# Shaping a minibinder against the methyltransferase RsmD

We start with a helical minibinder of 78 residues, modelled against the 16S rRNA (guanine(966)-N(2))-methyltransferase RsmD from a marine metagenome.

Target: MGAIGQDLIGAHVLDLFAGSGALGLEALSRGASSVVFVERSRRALATLRANVQLLDAESRVTVIANDATSFAKSLTSGAYDLALADPPYGRGLASYLIEIFRKSEFASQLWVEHPRTDLMPEFPGLRQRKYGHTVISIVEANP

Starting design: AEEELERIEKLIEENPSRNSKIYMRNYEKLKEKYEKAKSSGDEEEYEKVKKYVPIVFEAVEAYFPAMKSRLSDLITNN

The two are predicted to dock like this:
């Protein structure tokens, strides 16, 4: 109830591993105030920027051309209301991002999609929703 | 270009959402601009629009498969 009940209306959202921008752009359609996208791939950045333009979202968006975990390491506590991440599979990036979040708590919540086979730390602030082979890990910042 | 325009329309129609309405509006503007440039004899404008169409196709094609993720479901439906 509480962990998933994050209200997007007015939220400052961070979309790590942005790809095409679908996650952050849907958050804007649901009432988010702003989205910062982080994406490293030149090709993905081109599609992301095109989608921001096609959805008339430029005034609410910042695009950062950077590595997602490097960018996350630079963040201070409480920088965002919600951080979203759908990292590529098979590289341990989901668990690595969660460890970064445990140290800096750069958002009120972090939502990470990853395969069931990822090795994840266990700690009281981690909640998971399982959908077959896919898991959504939800991490709350400690107040 | 005509093939990509048809594919863009189908992708948007197959994936109705709040953002799909915005995509459709801007797709229709792009389609009109393409058809006008093609028929006008303005070769420079025609080549400019023709070059832009595949960029739009790639962006839209990348958008909607990403919307099938479970994380996307949490954002949109809970």
């Amino acid at each position: 109830m509480g962990a998933i009940g994050q209200d997007l209306i007015g939220a400052h959202v961070l979309d790590l591993f942005a790809g095409s921008g679908a996650l952050g752009l849907e958050a804007l359609s649901r009432g988010a105030s702003s989205v910062v996208f982080v994406e490293r791939s030149r090709r993905a950045l081109a599609t992301l920027r095109a989608n921001v333009q096609l959805l008339d979202a430029e005034s609410r968006v910042t695009v950062i051309a950077n590595d997602a975990t490097s960018f996350a390491k630079s963040l201070t506590s409480g920088a965002y209301d919600l951080a979203l991440a759908d990292p590529p599979y098979g590289r341990g990036l989901a668990s690595y991002l969660i460890e970064i979040f445990r140290k800096s708590e750069f958002a009120s919540q972090l939502w990470v999609e990853h395969p069931r086979t990822d090795l994840m730390p266990e700690f009281p602030g981690l909640r998971q929703r399982k959908y077959g082979h896919t898991v959504i890990s939800i991490v709350e910042a400690n107040p | 270009a005509e093939e990509e325009l048809e594919r863009i329309e189908k992708l948007i129609e197959e994936n109705p959402s709040r953002n799909s309405k915005i995509y459709m509006r801007n797709y229709e503007k792009l389609k009109e601009k393409y058809e006008k440039a093609k028929s006008s004899g303005d070769e420079e404008e025609y080549e400019k629009v023709k070059k832009y169409v595949p960029i739009v196709f790639e962006a839209v094609e990348a958008y909607f498969p990403a919307m099938k993720s479970r994380l996307s479901d949490l954002i949109t439906n809970n």

The binder's second and third helices lie against a helical face of the target, around Glu26, Leu54 and Leu55. Its fourth helix reaches strands bearing the target's Trp111, Glu113 and Ile136.

Every structure and outcome here comes from prediction, with nothing measured at the bench. Each trial mutates the best binder so far, which we call the template.

## Trial 1: Arg18→Glu + Ala59→Arg

The binder's Arg18 hydrogen-bonds to the backbone of target Ser29, while its Ala59 meets target Thr47 and Asn51. This pair ranks lower than the template. Glu18 only grazes Ser29, Arg59 shifts to target Ala50, and the binder's links to target Asp56 disappear. Arginine may be too bulky at 59, though either mutation could be responsible.

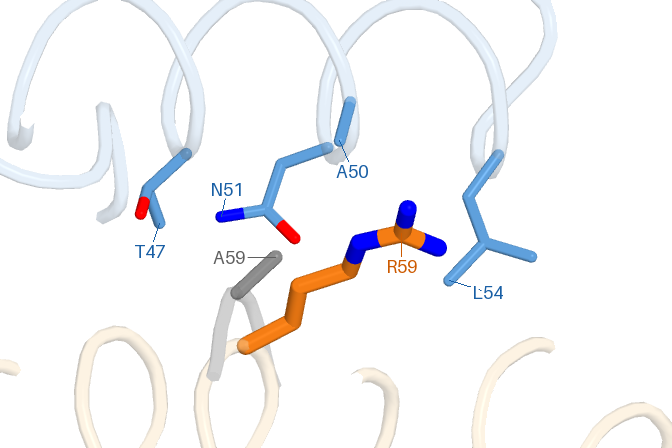
Ala59→Arg near Thr47, Ala50, Asn51 and Leu54, with the old side chain gray, the new one orange and target residues blue. Here and below, any dashes link polar atoms that lie close in one sampled model; the text follows the consensus of the predictions, so the two can differ.

## Trial 2: Asn26→Met + Tyr63→Ala

Binder Asn26 hydrogen-bonds to the target's Asp56 and Leu54 backbone, and Tyr63 nestles among target Ala22, Leu25, Glu26, Asn51 and Leu55. The change is expected to hurt badly. No reliable complex emerges, plausibly because a polar anchor and a large ring vanish together.

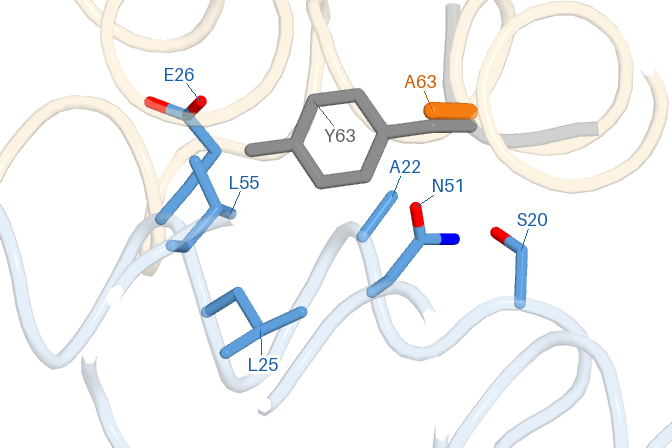
Tyr63→Ala, laid onto the template's pose, among target Ala22, Leu25, Glu26, Asn51 and Leu55.

## Trial 3: Tyr23→Phe

The binder's Tyr23 rests on target Leu54 and Leu55 and hydrogen-bonds to Asn51. The variant ranks higher and becomes the template. Phenylalanine gives up that bond but keeps both leucines, suggesting that this greasy patch favors a ring with no hydroxyl to bury.

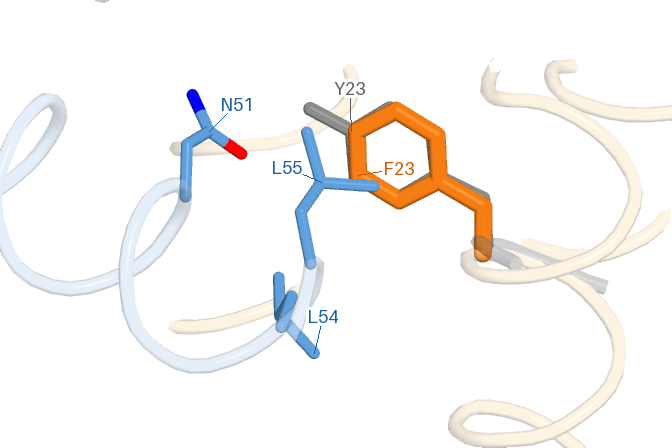
Tyr23→Phe beside target Asn51, Leu54 and Leu55.

## Trial 4: Ser17→Val

Ser17, in a binder loop, just brushes target Glu26. Valine ranks far lower, with no dependable placement on the target. So faint a contact cannot explain this; perhaps a branched, nonpolar side chain disturbs the loop leading into the second helix.

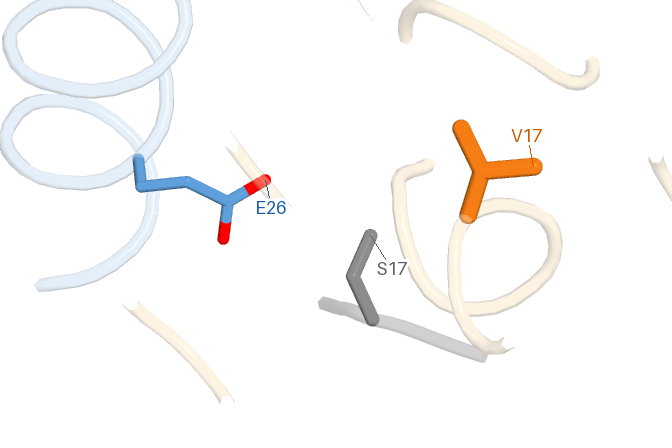
Ser17→Val, laid onto the template's pose, near target Glu26.

## Trial 5: Arg70→Pro + Thr76→Ala

Binder Arg70 lies against target Tyr131, Thr134 and Ile136, with a backbone hydrogen bond to Glu113. Thr76 touches target Glu26 and bonds through its backbone to Arg30. Together the mutations are expected to help, and both enter the template.

Pro70 contacts the same residues as arginine, without the hydrogen bond, and Ala76 retains only the Arg30 bond. The binder's Ile75 gains target Leu84 and Trp111. Proline may steady the start of the fourth helix, but we cannot divide the credit.

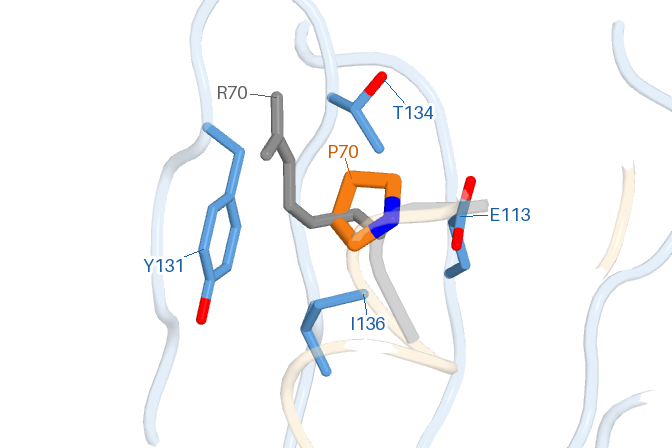
Arg70→Pro against target Glu113, Tyr131, Thr134 and Ile136.

## Trial 6: Ser17→Lys

We return to binder Ser17 and its faint contact with target Glu26. Lysine ranks lower. It forms no lasting contact, and the binder's Asn19 and Tyr63 lose their hydrogen bonds to Glu26. Taken with valine, this suggests that the loop prefers a small polar residue, even with an opposite charge on offer nearby.

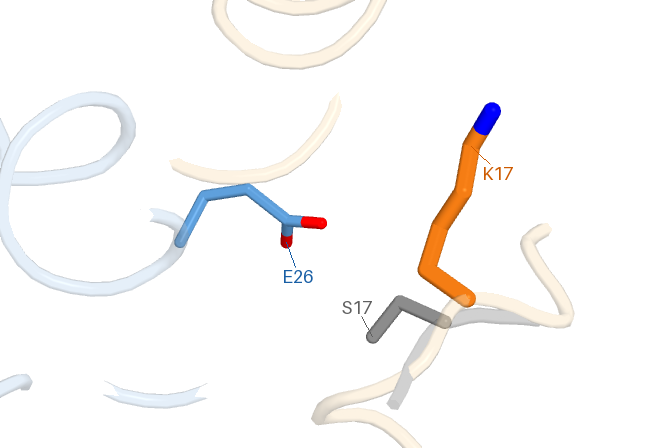
Ser17→Lys near target Glu26.

## Trial 7: Glu58→Arg

The binder's Glu58 forms a salt bridge with target Arg43 and leans on Thr47. Reversing its charge is expected to hurt. The bridge goes and Arg58 scarcely reaches Thr47, likely because one positive charge now faces another.

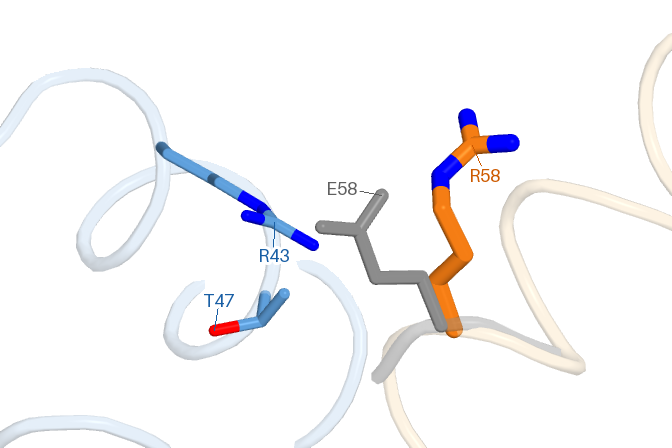
Glu58→Arg near target Arg43 and Thr47.

## Trial 8: Pro70→Glu

Binder Pro70 sits against target Glu113, Tyr131, Thr134 and Ile136. With glutamate, the design ranks far lower and has no trustworthy bound arrangement. Since both arginine and proline are accommodated here, repulsion from Glu113 is a reasonable suspect.

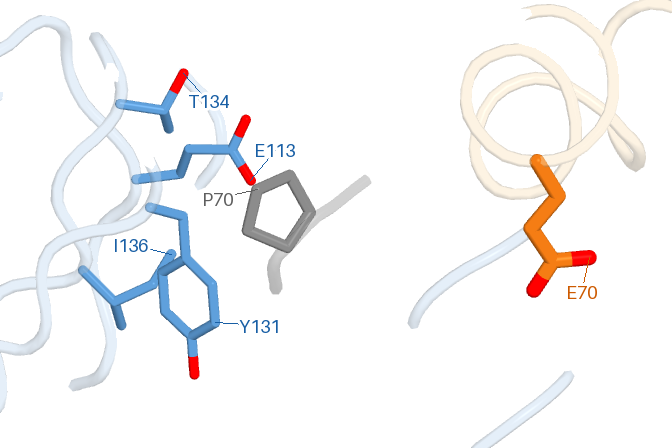
Pro70→Glu, laid onto the template's pose, by target Glu113, Tyr131, Thr134 and Ile136.

## Trial 9: Ile22→Lys + Leu74→Phe

The binder's Ile22 touches target Leu55, and its Leu74 touches Trp111 and Ile136. This combination ranks higher, so we carry both mutations forward.

Phe74 keeps leucine's partners and adds target Ile138. Lys22 still reaches Leu55, although its charge approaches target Arg60. Fuller coverage of the hydrophobic strands is an attractive explanation, but neither mutation is tested alone.

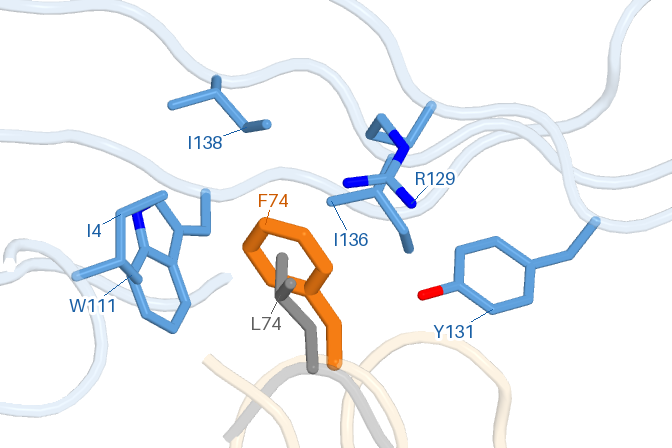
Leu74→Phe among target Trp111, Tyr131, Ile136 and Ile138.

## Trial 10: Val56→Ser

Binder Val56 presses against target Leu54. Serine is expected to hurt a great deal. It hardly meets the leucine, and binder Arg18 loses its contacts with target Ser29 and Arg30. A small hydrophobic contact apparently helps seat the wider interface.

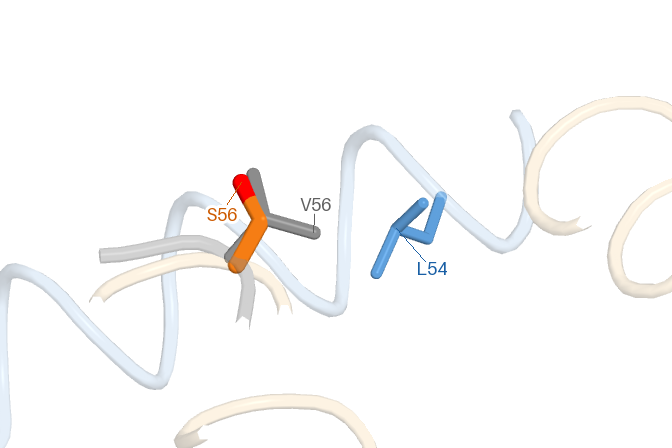
Val56→Ser beside target Leu54.

## Trial 11: Asn19→Gln + Asn78→Gln

The binder's Asn19 hydrogen-bonds to target Glu26 and touches Leu55. Its terminal Asn78 touches target Ile4 and shares a backbone hydrogen bond with Gly5. The pair ranks about level, and the template stays.

Gln19 keeps Leu55 and bonds to the backbone of target Leu25 instead of Glu26, while Gln78 keeps Ile4 but loses Gly5. Both sites seem to have room for a longer amide.

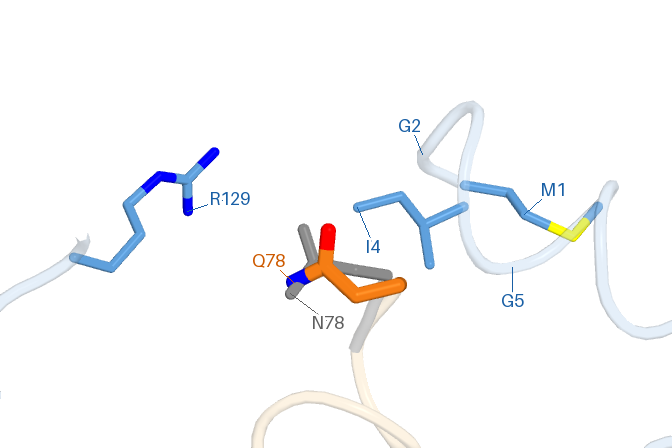
Asn78→Gln near target Met1, Ile4, Gly5 and Arg129.

## Trial 12: Asn19→Phe + Ser69→His

Binder Asn19 again starts against target Glu26 and Leu55, while Ser69 skims Leu23 and Glu113. These mutations are expected to hurt severely, and the binder finds no convincing position. Either ring might crowd the interface, and phenylalanine also removes a polar partner for Glu26.

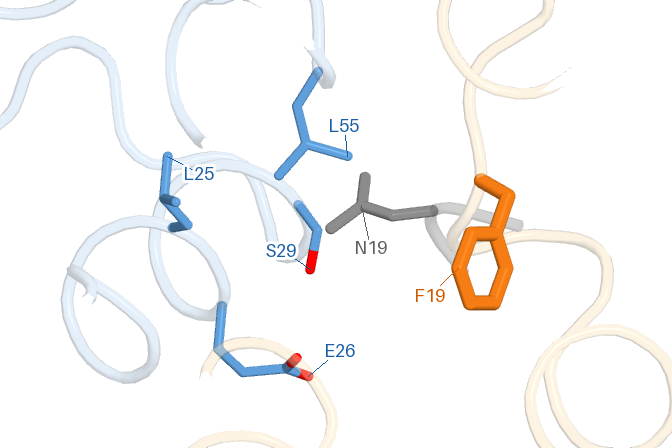
Asn19→Phe, laid onto the template's pose, near target Leu25, Glu26, Ser29 and Leu55.

## Trial 13: Ala66→Glu

The binder's Ala66 makes glancing contact with target Ser20, Ala22 and Leu23. Glutamate ranks lower. It gains hydrogen bonds to Ser20, but binder Asn19 loses its bond to target Glu26, Ile55 leaves target Ala46, and Tyr63 leaves target Leu55. Accommodating the larger, charged side chain probably costs more than the new bonds repay.

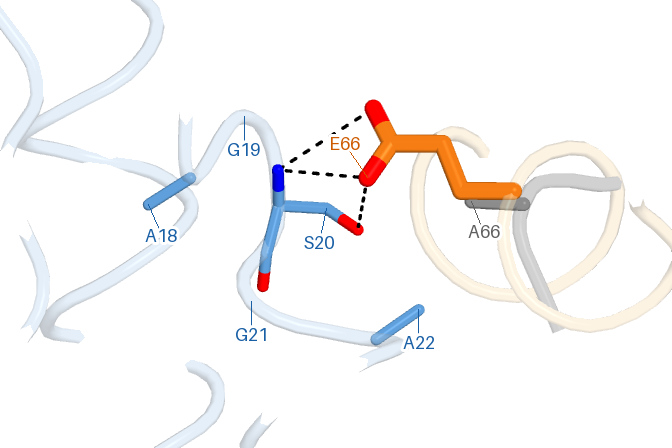
Ala66→Glu beside target Gly19, Ser20, Gly21 and Ala22.

## Trial 14: Ser69→Gly

Binder Ser69 lies at the fringe of target Leu23 and Glu113. Glycine leaves the ranking essentially unchanged, so we keep serine. Gly69 has no persistent target contact, which suggests that the serine side chain contributes little.

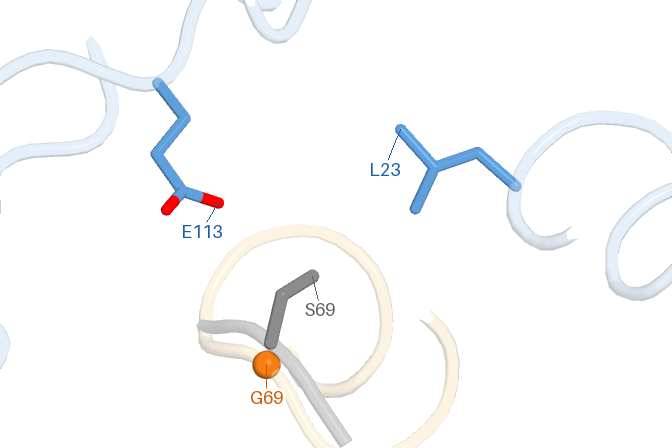
Ser69→Gly near target Leu23 and Glu113.

## Trial 15: Asn78→Gln

Now binder Asn78, with its contacts to target Ile4 and Gly5, changes alone. The mutation is expected neither to help nor to hurt, and is set aside. Gln78 moves to target Trp111, as we might expect of a mobile chain end with interchangeable contacts.

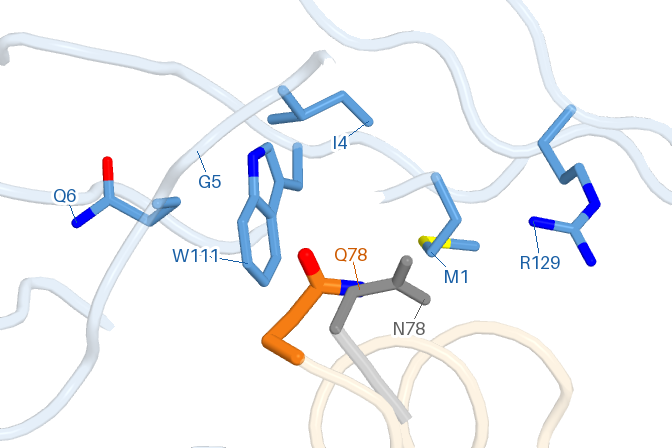
Asn78→Gln near target Ile4, Gly5, Trp111 and Arg129.

## Trial 16: Asn19→Gln + Lys51→Glu

Binder Asn19 meets target Glu26 and Leu55, whereas Lys51 has no regular target partner. The variant ranks alongside the template, which we retain. Gln19 keeps Leu55, and Glu51 stays out of contact. As in trial 11, binder positions 19 and 63 lose their hydrogen bonds to Glu26, so those bonds appear dispensable.

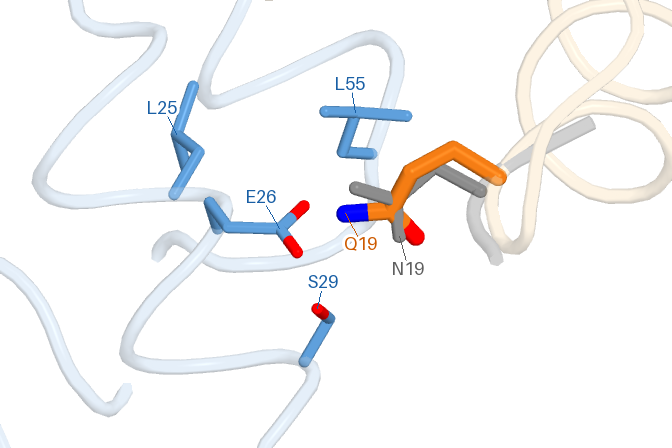
Asn19→Gln near target Leu25, Glu26, Ser29 and Leu55.

## What this target asks of a binder

The best design comes from trial 9 and carries Ile22→Lys + Tyr23→Phe + Arg70→Pro + Leu74→Phe + Thr76→Ala. It ranks far higher than the start, with a confidently predicted interface.

Final design: AEEELERIEKLIEENPSRNSKKFMRNYEKLKEKYEKAKSSGDEEEYEKVKKYVPIVFEAVEAYFPAMKSPLSDFIANN

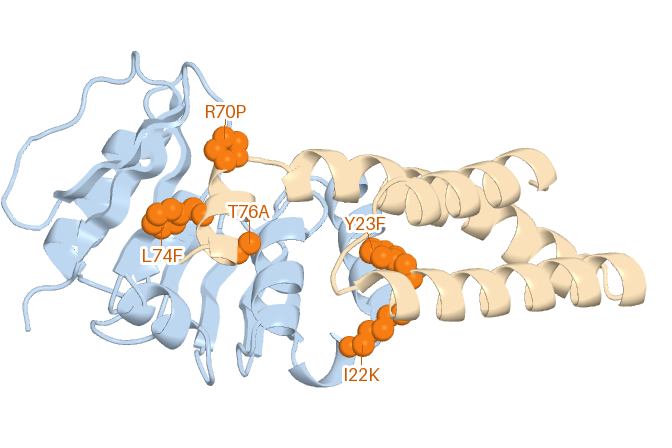
The final complex, with the target pale blue, the binder pale orange and side chains that differ from the start as orange spheres.

The predictions favor nonpolar cover over two patches. On the target's helical face, binder Phe23 and Val56 meet Leu54, while Tyr63 spans Ala22, Leu25 and Leu55. On the strands, binder Leu71, Phe74 and Ile75 gather around Trp111, with Pro70 beside Glu113 and Tyr131. The support for Pro70, Phe74 and Tyr63 comes partly or wholly from paired mutations, and that for Leu71 and Ile75 from contacts alone.

Around these patches, the models favor an acid at binder position 58 facing target Arg43, and they retain binder Arg25 and Asn26 against target Asp56. Small residues suit binder positions 17, 66 and 69, and probably 59, while either amide appears to serve at 19 and 78.

The predictions argue against serine at binder position 56, arginine at 58, glutamate at 66 or 70, and valine or lysine at 17. They also disfavor Met26 with Ala63, Glu18 with Arg59, and Phe19 with His69. Against this target, preserving hydrophobic fit and compatible charges is expected to matter more than adding hydrogen bonds.